# Mutations in a minibinder against the ribonuclease 3 DRBM domain

The target was the DRBM domain of ribonuclease 3 from Nitratiruptor sp.

Target sequence: DFKTALQEFTQAHYGITPTYKLLGSSGPDHKKEFEVAVLLHEETISTAKGRSKKAAQQEAAKEALKILKA

Starting binder: DNIELLKRLRKIMERLAKRLTKLLEKAEKGGADEEIIKKIEQTARVLRVFFKIAERAAKKNPKYMEKSEVKKLERLVRRLLRRVERLERKVSQ

The predicted pose of the binder on its target:
């Protein structure tokens, strides 16, 4: 679970809990796509898209981990 | 001791911010690969988070600041420094 992994990483190293912001949705109702951002101290670290808000959050958390661990 | 370490880290971070600005300008001017430019911008965003961490630490009463928190920031800043150095080498090639 990438959201859990991100929270554990940022709390351990930064003392921060990440937050997630819905940037928007697009596409027809049966193919709706959501875009979500991960923020640390109000700074956007990553964004990602998914077929649900939860899926987009998981993808954004995965990308954030990649960026923070690089 | 924690105050002095935090001051040193802030100066290092300020120098890194200037290095990243110059690096981005050089990379864009030299037509660097889009992925390299993206990594420079991502690194700048991470550095801005570190500035906010340091700012919050500076507002705390130094008597109550934990040594482990400042040492964690030091470790993060050192890792980011190595990332900037790697990006600088890639842009220079």
């Amino acid at each position: 679970d990438f959201k859990t992994a991100l929270q554990e990483f940022t709390q351990a190293h930064y003392g921060i809990t990440p937050t997630y912001k819905l940037l928007g949705s697009s596409g027809p109702d049966h193919k709706k796509e959501f875009e979500v951002a991960v923020l640390l101290h109000e700074e956007t670290i990553s964004t990602a898209k998914g077929r649900s808000k939860k899926a987009a959050q998981q993808e954004a958390a995965k990308e954030a981990l990649k960026i923070l661990k690089a | 001791d924690n105050i002095e370490l935090l001051k040193r880290l802030r100066k290092i971070m300020e120098r890194l911010a200037k290095r990243l600005t110059k690096l981005l300008e050089k990379a864009e001017k030299g037509g660097a690969d889009e992925e390299i430019i993206k990594k420079i911008e991502q690194t700048a965003r991470v550095l801005r988070v570190f500035f906010k961490i340091a700012e919050r630490a500076a507002k705390k009463n130094p008597k109550y600041m934990e040594k482990s928190e400042v040492k964690k920031l030091e470790r993060l800043v050192r890792r980011l420094l190595r990332r900037v150095e790697r990006l600088e080498r890639k842009v220079s090639q």

All structures and effects on binding described here were computational predictions, not measurements.

## Helix 3 and the target's C-terminus

The mutation p.Arg83Val was likely to be highly detrimental to binding relative to the baseline, here the starting binder. Arg83, in binder helix 3, had hydrogen-bonded to the backbone of target Ile67 and Leu68 and rested against Ala70. A short, nonpolar valine cannot supply such side-chain bonds, which may explain why the candidate could not be placed reliably on the target.

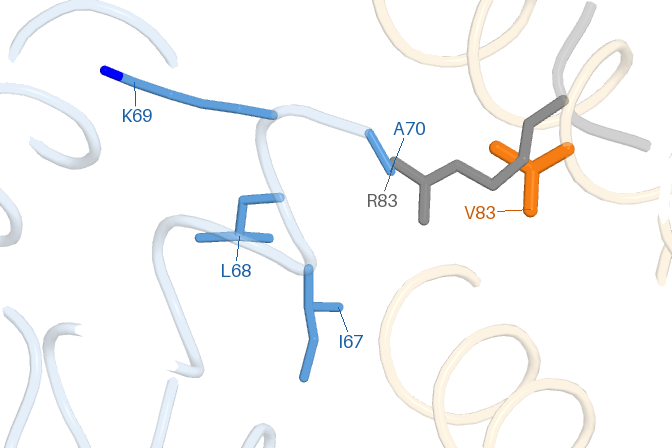
The p.Arg83Val site beside target Ile67 to Ala70, with the old side chain in gray, the new one in orange and target residues in blue. These views use one predicted model apiece and draw its polar contacts as dashes; the description keeps to bonds found in a majority of the models.

According to the prediction, p.Arg86Tyr made the binder worse at holding the target. Arg86 had hydrogen-bonded to the backbone of target Ala70, whereas tyrosine found no lasting partner, perhaps lacking arginine's flexible reach. Binder Val49 and Arg56 also lost touch with target Tyr14 and His41, respectively.

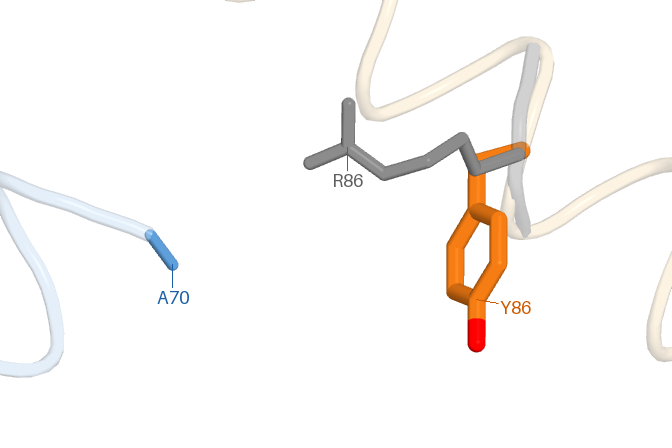
The p.Arg86Tyr site with target Ala70.

## Helix 2 and its surroundings

The p.Gln42Lys/p.Arg45His/p.Arg48Asn/p.Leu76Arg candidate probably bound much less strongly. In binder helix 2, Gln42 had lain against target Ile67, Arg45 had bonded to the Thr44 backbone, and Arg48 had formed a salt bridge with Glu43. Binder Leu76 had covered target His13 and Tyr14. No dependable complex emerged, and the damage could not be assigned to any single mutation.

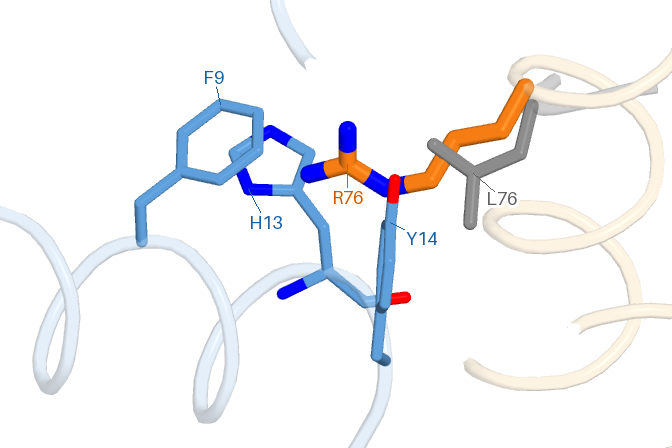
The p.Leu76Arg site, laid onto the baseline pose, with target Phe9, His13 and Tyr14.

Next came p.Thr43Ala, which was predicted to help binding. Neither residue at this helix 2 position kept contact with the target, so the effect was presumably indirect; alanine favors helices more than threonine does. Binder Arg45 now bonded to the backbone of target Ile45, while binder Val46 loosened from target Leu68. This candidate became the baseline.

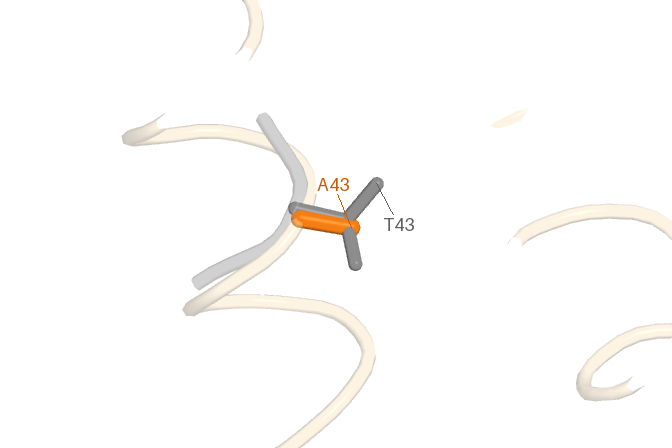
The p.Thr43Ala site, with no target residue near enough to draw.

In the model, p.Ile36Leu made binding no different. This exchange of similar hydrophobic residues in helix 2 involved no persistent target contact before or after, and it was not retained.

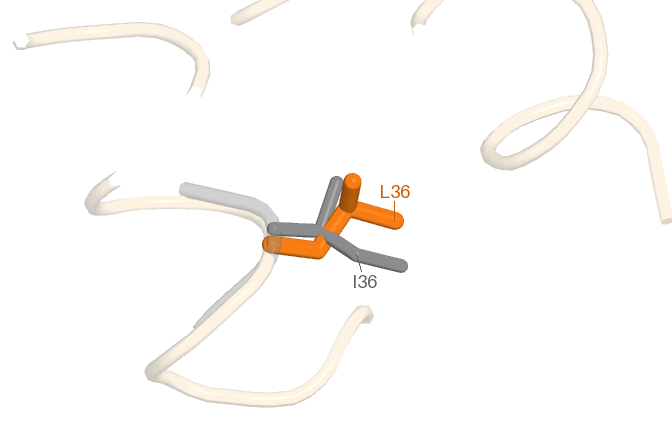
The p.Ile36Leu site, with no target residue within drawing range.

When the binder was changed by p.Arg45Asn, predicted binding was impaired. Arginine had hydrogen-bonded to the backbone of Ile45 in a target strand, but asparagine only grazed Thr44 and Ile45. It was probably too short to make the same bond.

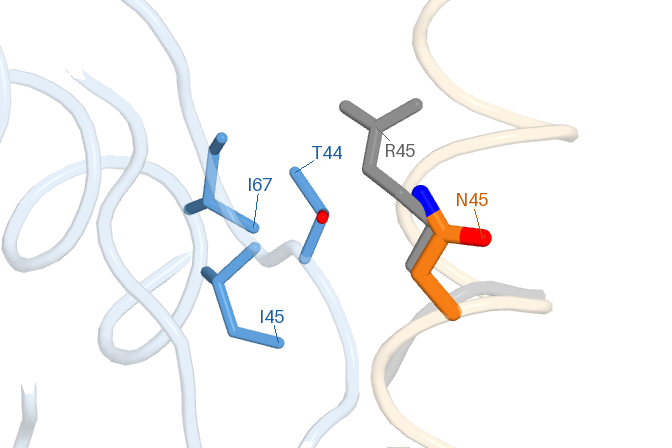
The p.Arg45Asn site with target Thr44, Ile45 and Ile67.

The combination p.Val46Ile/p.Phe50Trp/p.Lys52Glu/p.Arg86Lys was expected to be severely detrimental to binding. Binder Ile46 remained marginal to the interface, Trp50 met target Tyr14 as phenylalanine had, and Lys86 made no stable contact. Glu52 gave up lysine's salt bridge to target Glu43 and its bond to the His41 backbone, while binder Ile53 left target Ile16. Placing an acid near target Glu43 was a plausible but unisolated cause.

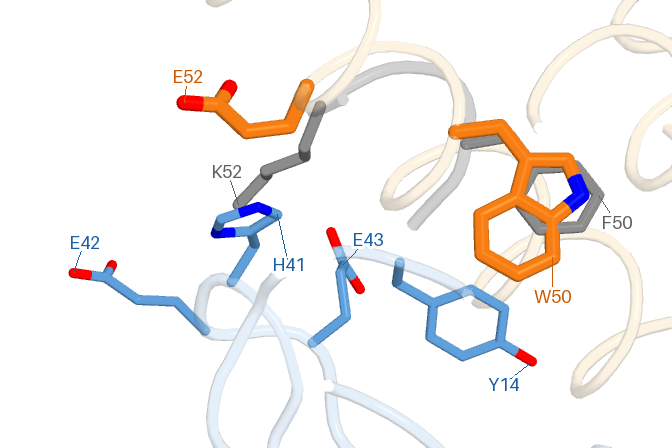
The p.Lys52Glu and p.Phe50Trp sites with target Tyr14, His41, Glu42 and Glu43.

By the prediction, p.Val46Asp left the binder far worse at holding the target. Valine had only brushed target Tyr14, Ile67 and Leu68, yet with aspartate no reliable binding arrangement was found. Confining a charge among these largely nonpolar side chains was probably costly.

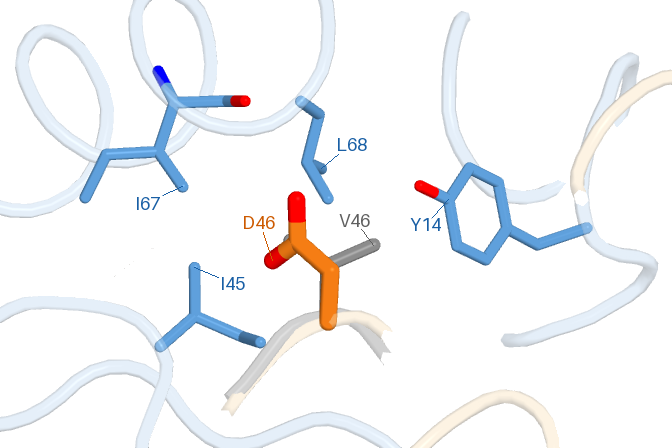
The p.Val46Asp site, superposed on the baseline pose, with target Tyr14, Ile45, Ile67 and Leu68.

The p.Gln42Asp/p.Arg48Ala/p.Val49Phe/p.Arg56Lys candidate probably bound about as strongly as the baseline. Binder Phe49 kept valine's contacts with target Tyr14, Leu40 and Glu43 and extended to Ile16, His41 and Ile45. Binder Lys56 and Lys38 gained salt bridges to target Glu42 and Glu63, respectively. However, binder positions 48 and 52 both lost their bridges to target Glu43, and binder Asp42 sat near the like-charged target Glu63. Gains and losses may have cancelled, and the baseline was kept.

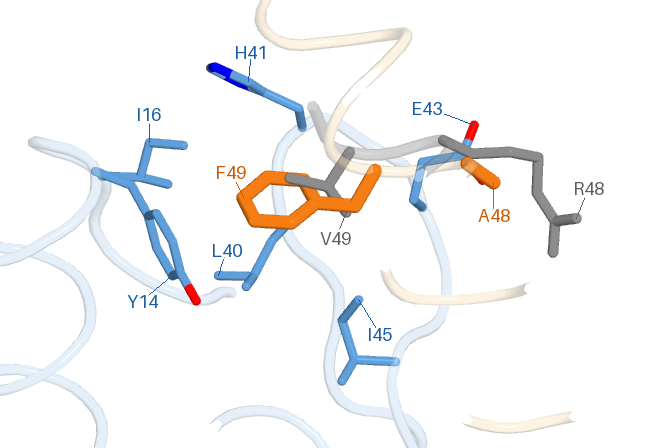
The p.Val49Phe and p.Arg48Ala sites with target Tyr14, Ile16, Leu40, His41, Glu43 and Ile45.

## Both helices and the target's aromatic residues

The following candidate, p.Arg45Tyr/p.Arg56Met/p.Leu76Ile/p.Arg86Ala, was predicted to hurt binding greatly. It replaced the binder residues that had met target Ile45, His41, the His13–Tyr14 pair and, lightly, Ala70, and it yielded no trustworthy complex. Replacing Arg45 or Arg86 alone had already been unfavorable, so those losses may have contributed.

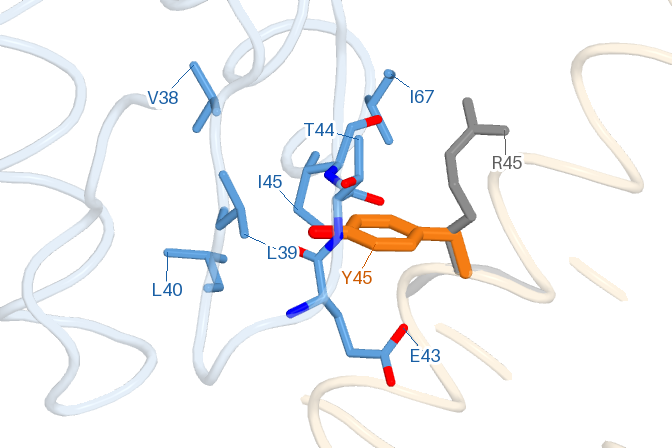
The p.Arg45Tyr site, overlaid on the baseline pose, with nearby target residues including Leu40, Glu43, Thr44, Ile45 and Ile67.

The set p.Asp33Ser/p.Phe50Ile/p.Arg56Glu/p.Lys72Arg made computed binding stronger. In binder helix 3, Arg72 traded lysine's bond to the target Ala12 backbone for contact with His13 and Tyr14, whose rings can suit a flat guanidinium group. Binder Ile50 met target Tyr14 more lightly than phenylalanine had, Glu56 stayed against target His41, and the loop residue Ser33 remained off the interface. Binder Arg83 also gained a bond to the target Ala70 backbone. No mutation could be credited individually, and all four entered the new baseline.

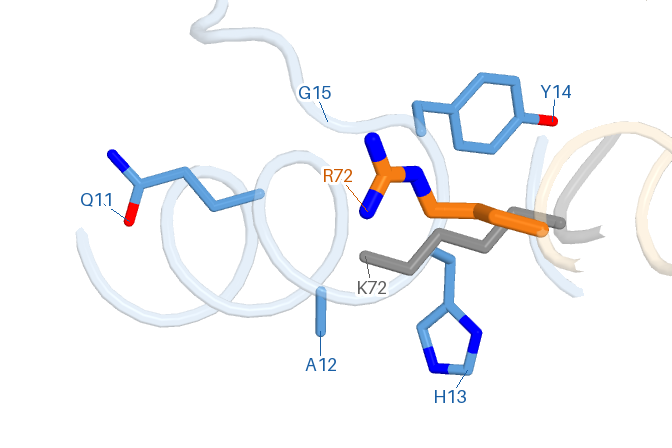
The p.Lys72Arg site with target Gln11 to Gly15, including His13 and Tyr14.

## The target's His41 loop

Changing the binder by p.Lys52Gly had no net effect on predicted binding. Lysine's salt bridge to target Glu43 and bond to the His41 backbone disappeared, as did the bonds from binder Arg83 to target Leu68 and Ala70. Binder Ile53 and Glu56 made new contacts with target His41, possibly compensating. The mutation was not carried forward.

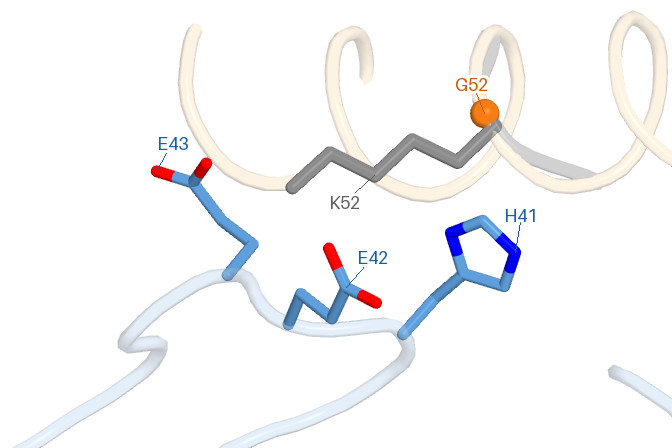
The p.Lys52Gly site with target His41, Glu42 and Glu43.

Relative to the baseline, p.Gln42Ser/p.Val49Ile/p.Lys52Asn/p.Arg86Met was likely to be very detrimental to binding. Binder Ser42 and Ile49 kept their predecessors' partners, whereas Asn52 still touched target His41 but lost lysine's polar interactions. Neither Met86 nor Arg83 of the binder bonded to target Ala70. Since glycine had been tolerated at position 52, losing lysine seemed an insufficient explanation; losing Arg86 may have mattered, though it was not isolated here.

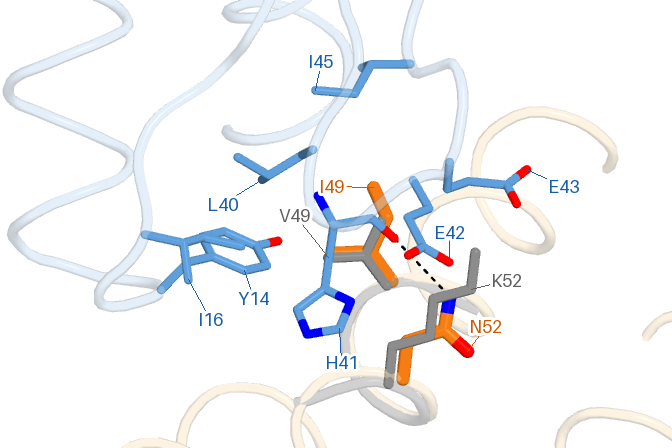
The p.Val49Ile and p.Lys52Asn sites with target Tyr14, Ile16, Leu40 to Glu43 and Ile45.

## The two ends of helix 3

The prediction for p.Arg83Lys was a binder worse at holding the target. Arginine had bonded to the backbone of target Ile67, Leu68 and Ala70; lysine still touched Ala70 but bonded only to Ile67. Binder Arg45 and Val49 also lost their interactions with target Ile45. Positive charge alone was apparently not enough, suggesting a role for arginine's broad hydrogen-bonding head.

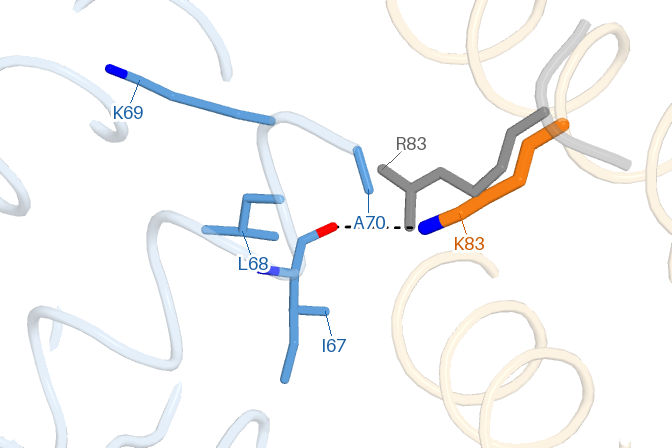
The p.Arg83Lys site with target Ile67, Leu68, Lys69 and Ala70.

The p.Gln42Glu/p.Lys52Gly/p.Leu76Ala/p.Arg79Ala candidate probably bound about as well as the baseline. Binder Glu42 stayed against target Ile67 despite the nearby like charge of Glu63, and Gly52 bonded to target His41 through its own backbone. Binder Ala76 kept target Tyr14 but not His13, while Ala79 lost arginine's bonds to the target Leu68 and Lys69 backbone. New contacts from binder Ile50 to target Tyr14 and from binder Ile53 to target His41 may have offset the losses. The baseline stood.

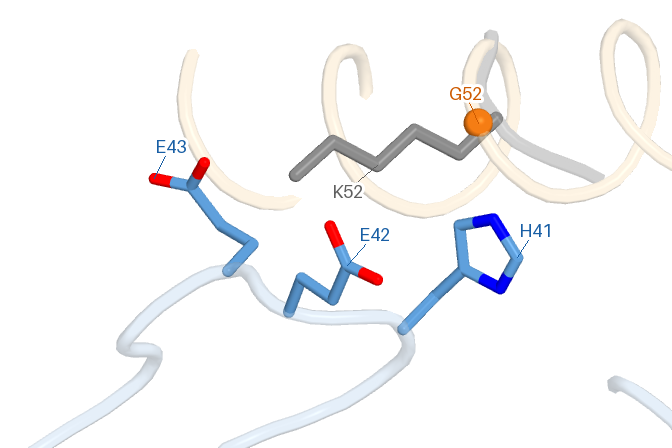
The p.Lys52Gly site in this candidate, with target His41, Glu42 and Glu43.

Then came p.Arg48Trp/p.Ile50Leu/p.Glu56Ile/p.Arg72Leu, which was computed to hurt binding sharply. Binder Trp48 lay against target Glu43 without arginine's salt bridge, and binder Lys52 lost its bond to the target His41 backbone. Binder Leu50, Ile56 and Leu72 still met target Tyr14, His41 and the His13–Tyr14 pair, respectively. These modest contact changes did not readily explain so large a decline.

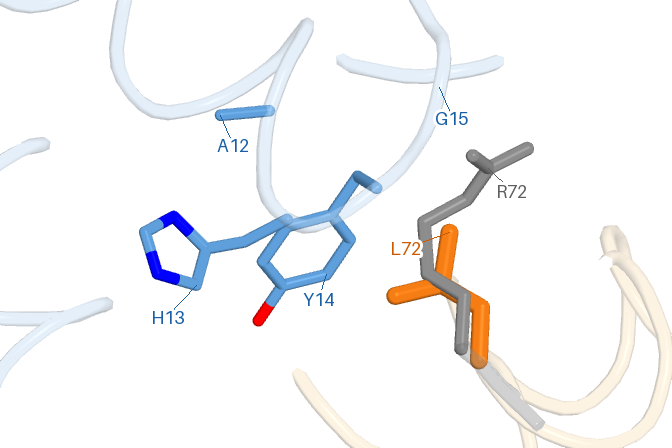
The p.Arg72Leu site with target Ala12, His13, Tyr14 and Gly15.

The mutation p.Arg83Ser made predicted binding weaker. Serine only skimmed target Ala70 and kept none of arginine's backbone bonds, and binder Arg45 and Val49 again lost their hold on target Ile45. Like valine and lysine, it probably could not span the end of the target helix as arginine did.

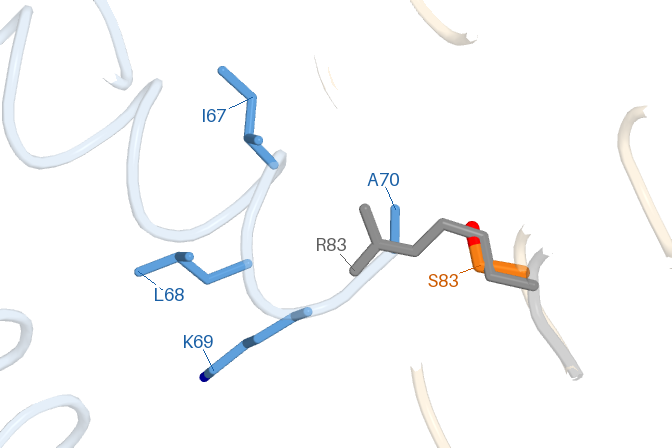
The p.Arg83Ser site with target Ile67 to Ala70.

## The complex as a whole

The best design carried p.Asp33Ser/p.Thr43Ala/p.Phe50Ile/p.Arg56Glu/p.Lys72Arg. It was predicted to bind far better than the starting binder, with a confidently modelled interface.

Final binder: DNIELLKRLRKIMERLAKRLTKLLEKAEKGGASEEIIKKIEQAARVLRVIFKIAEEAAKKNPKYMEKSEVKRLERLVRRLLRRVERLERKVSQ

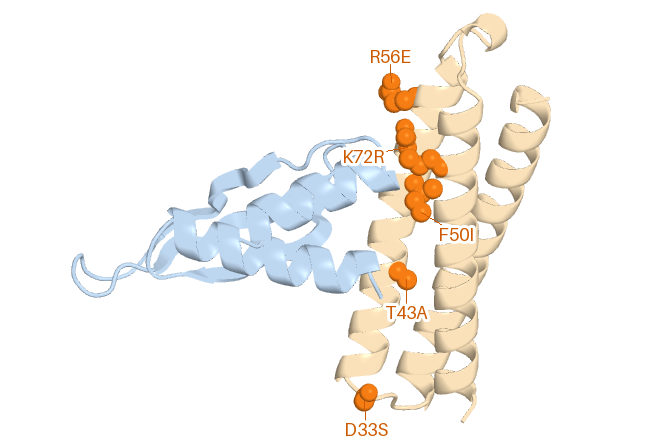
The final complex, with the target in pale blue, the binder in pale orange and side chains that differ from the start as orange spheres.

The predictions favored arginines that reach the target's exposed backbone: binder Arg83 and Arg86 at the C-terminal stretch from Ile67 to Ala70, and binder Arg45 at the strand residue Ile45. Every single substitution tried at these positions weakened predicted binding, even lysine at 83.

In the center, the models placed nonpolar binder residues at 49, 53 and 76 against a target surface formed by His13, Tyr14, Ile16, Leu40 and Ile45. They disfavored aspartate at the neighboring binder position 46 and preferred alanine to threonine at 43. Binder Arg72, on target His13 and Tyr14, and Glu56, on target His41, were supported only as part of a group.

Around the rim, binder Arg48 and Lys52 paired with target Glu43, and binder Lys38 with target Glu63. Binder positions 48, 52 and 79 accepted small residues in some candidates without a predicted net loss, although bulky or polar replacements at 48 and 52 appeared only in poorly performing combinations. Above all, the predictions argued against giving up the arginines at 45, 83 and 86 or placing an acid against the target's nonpolar center.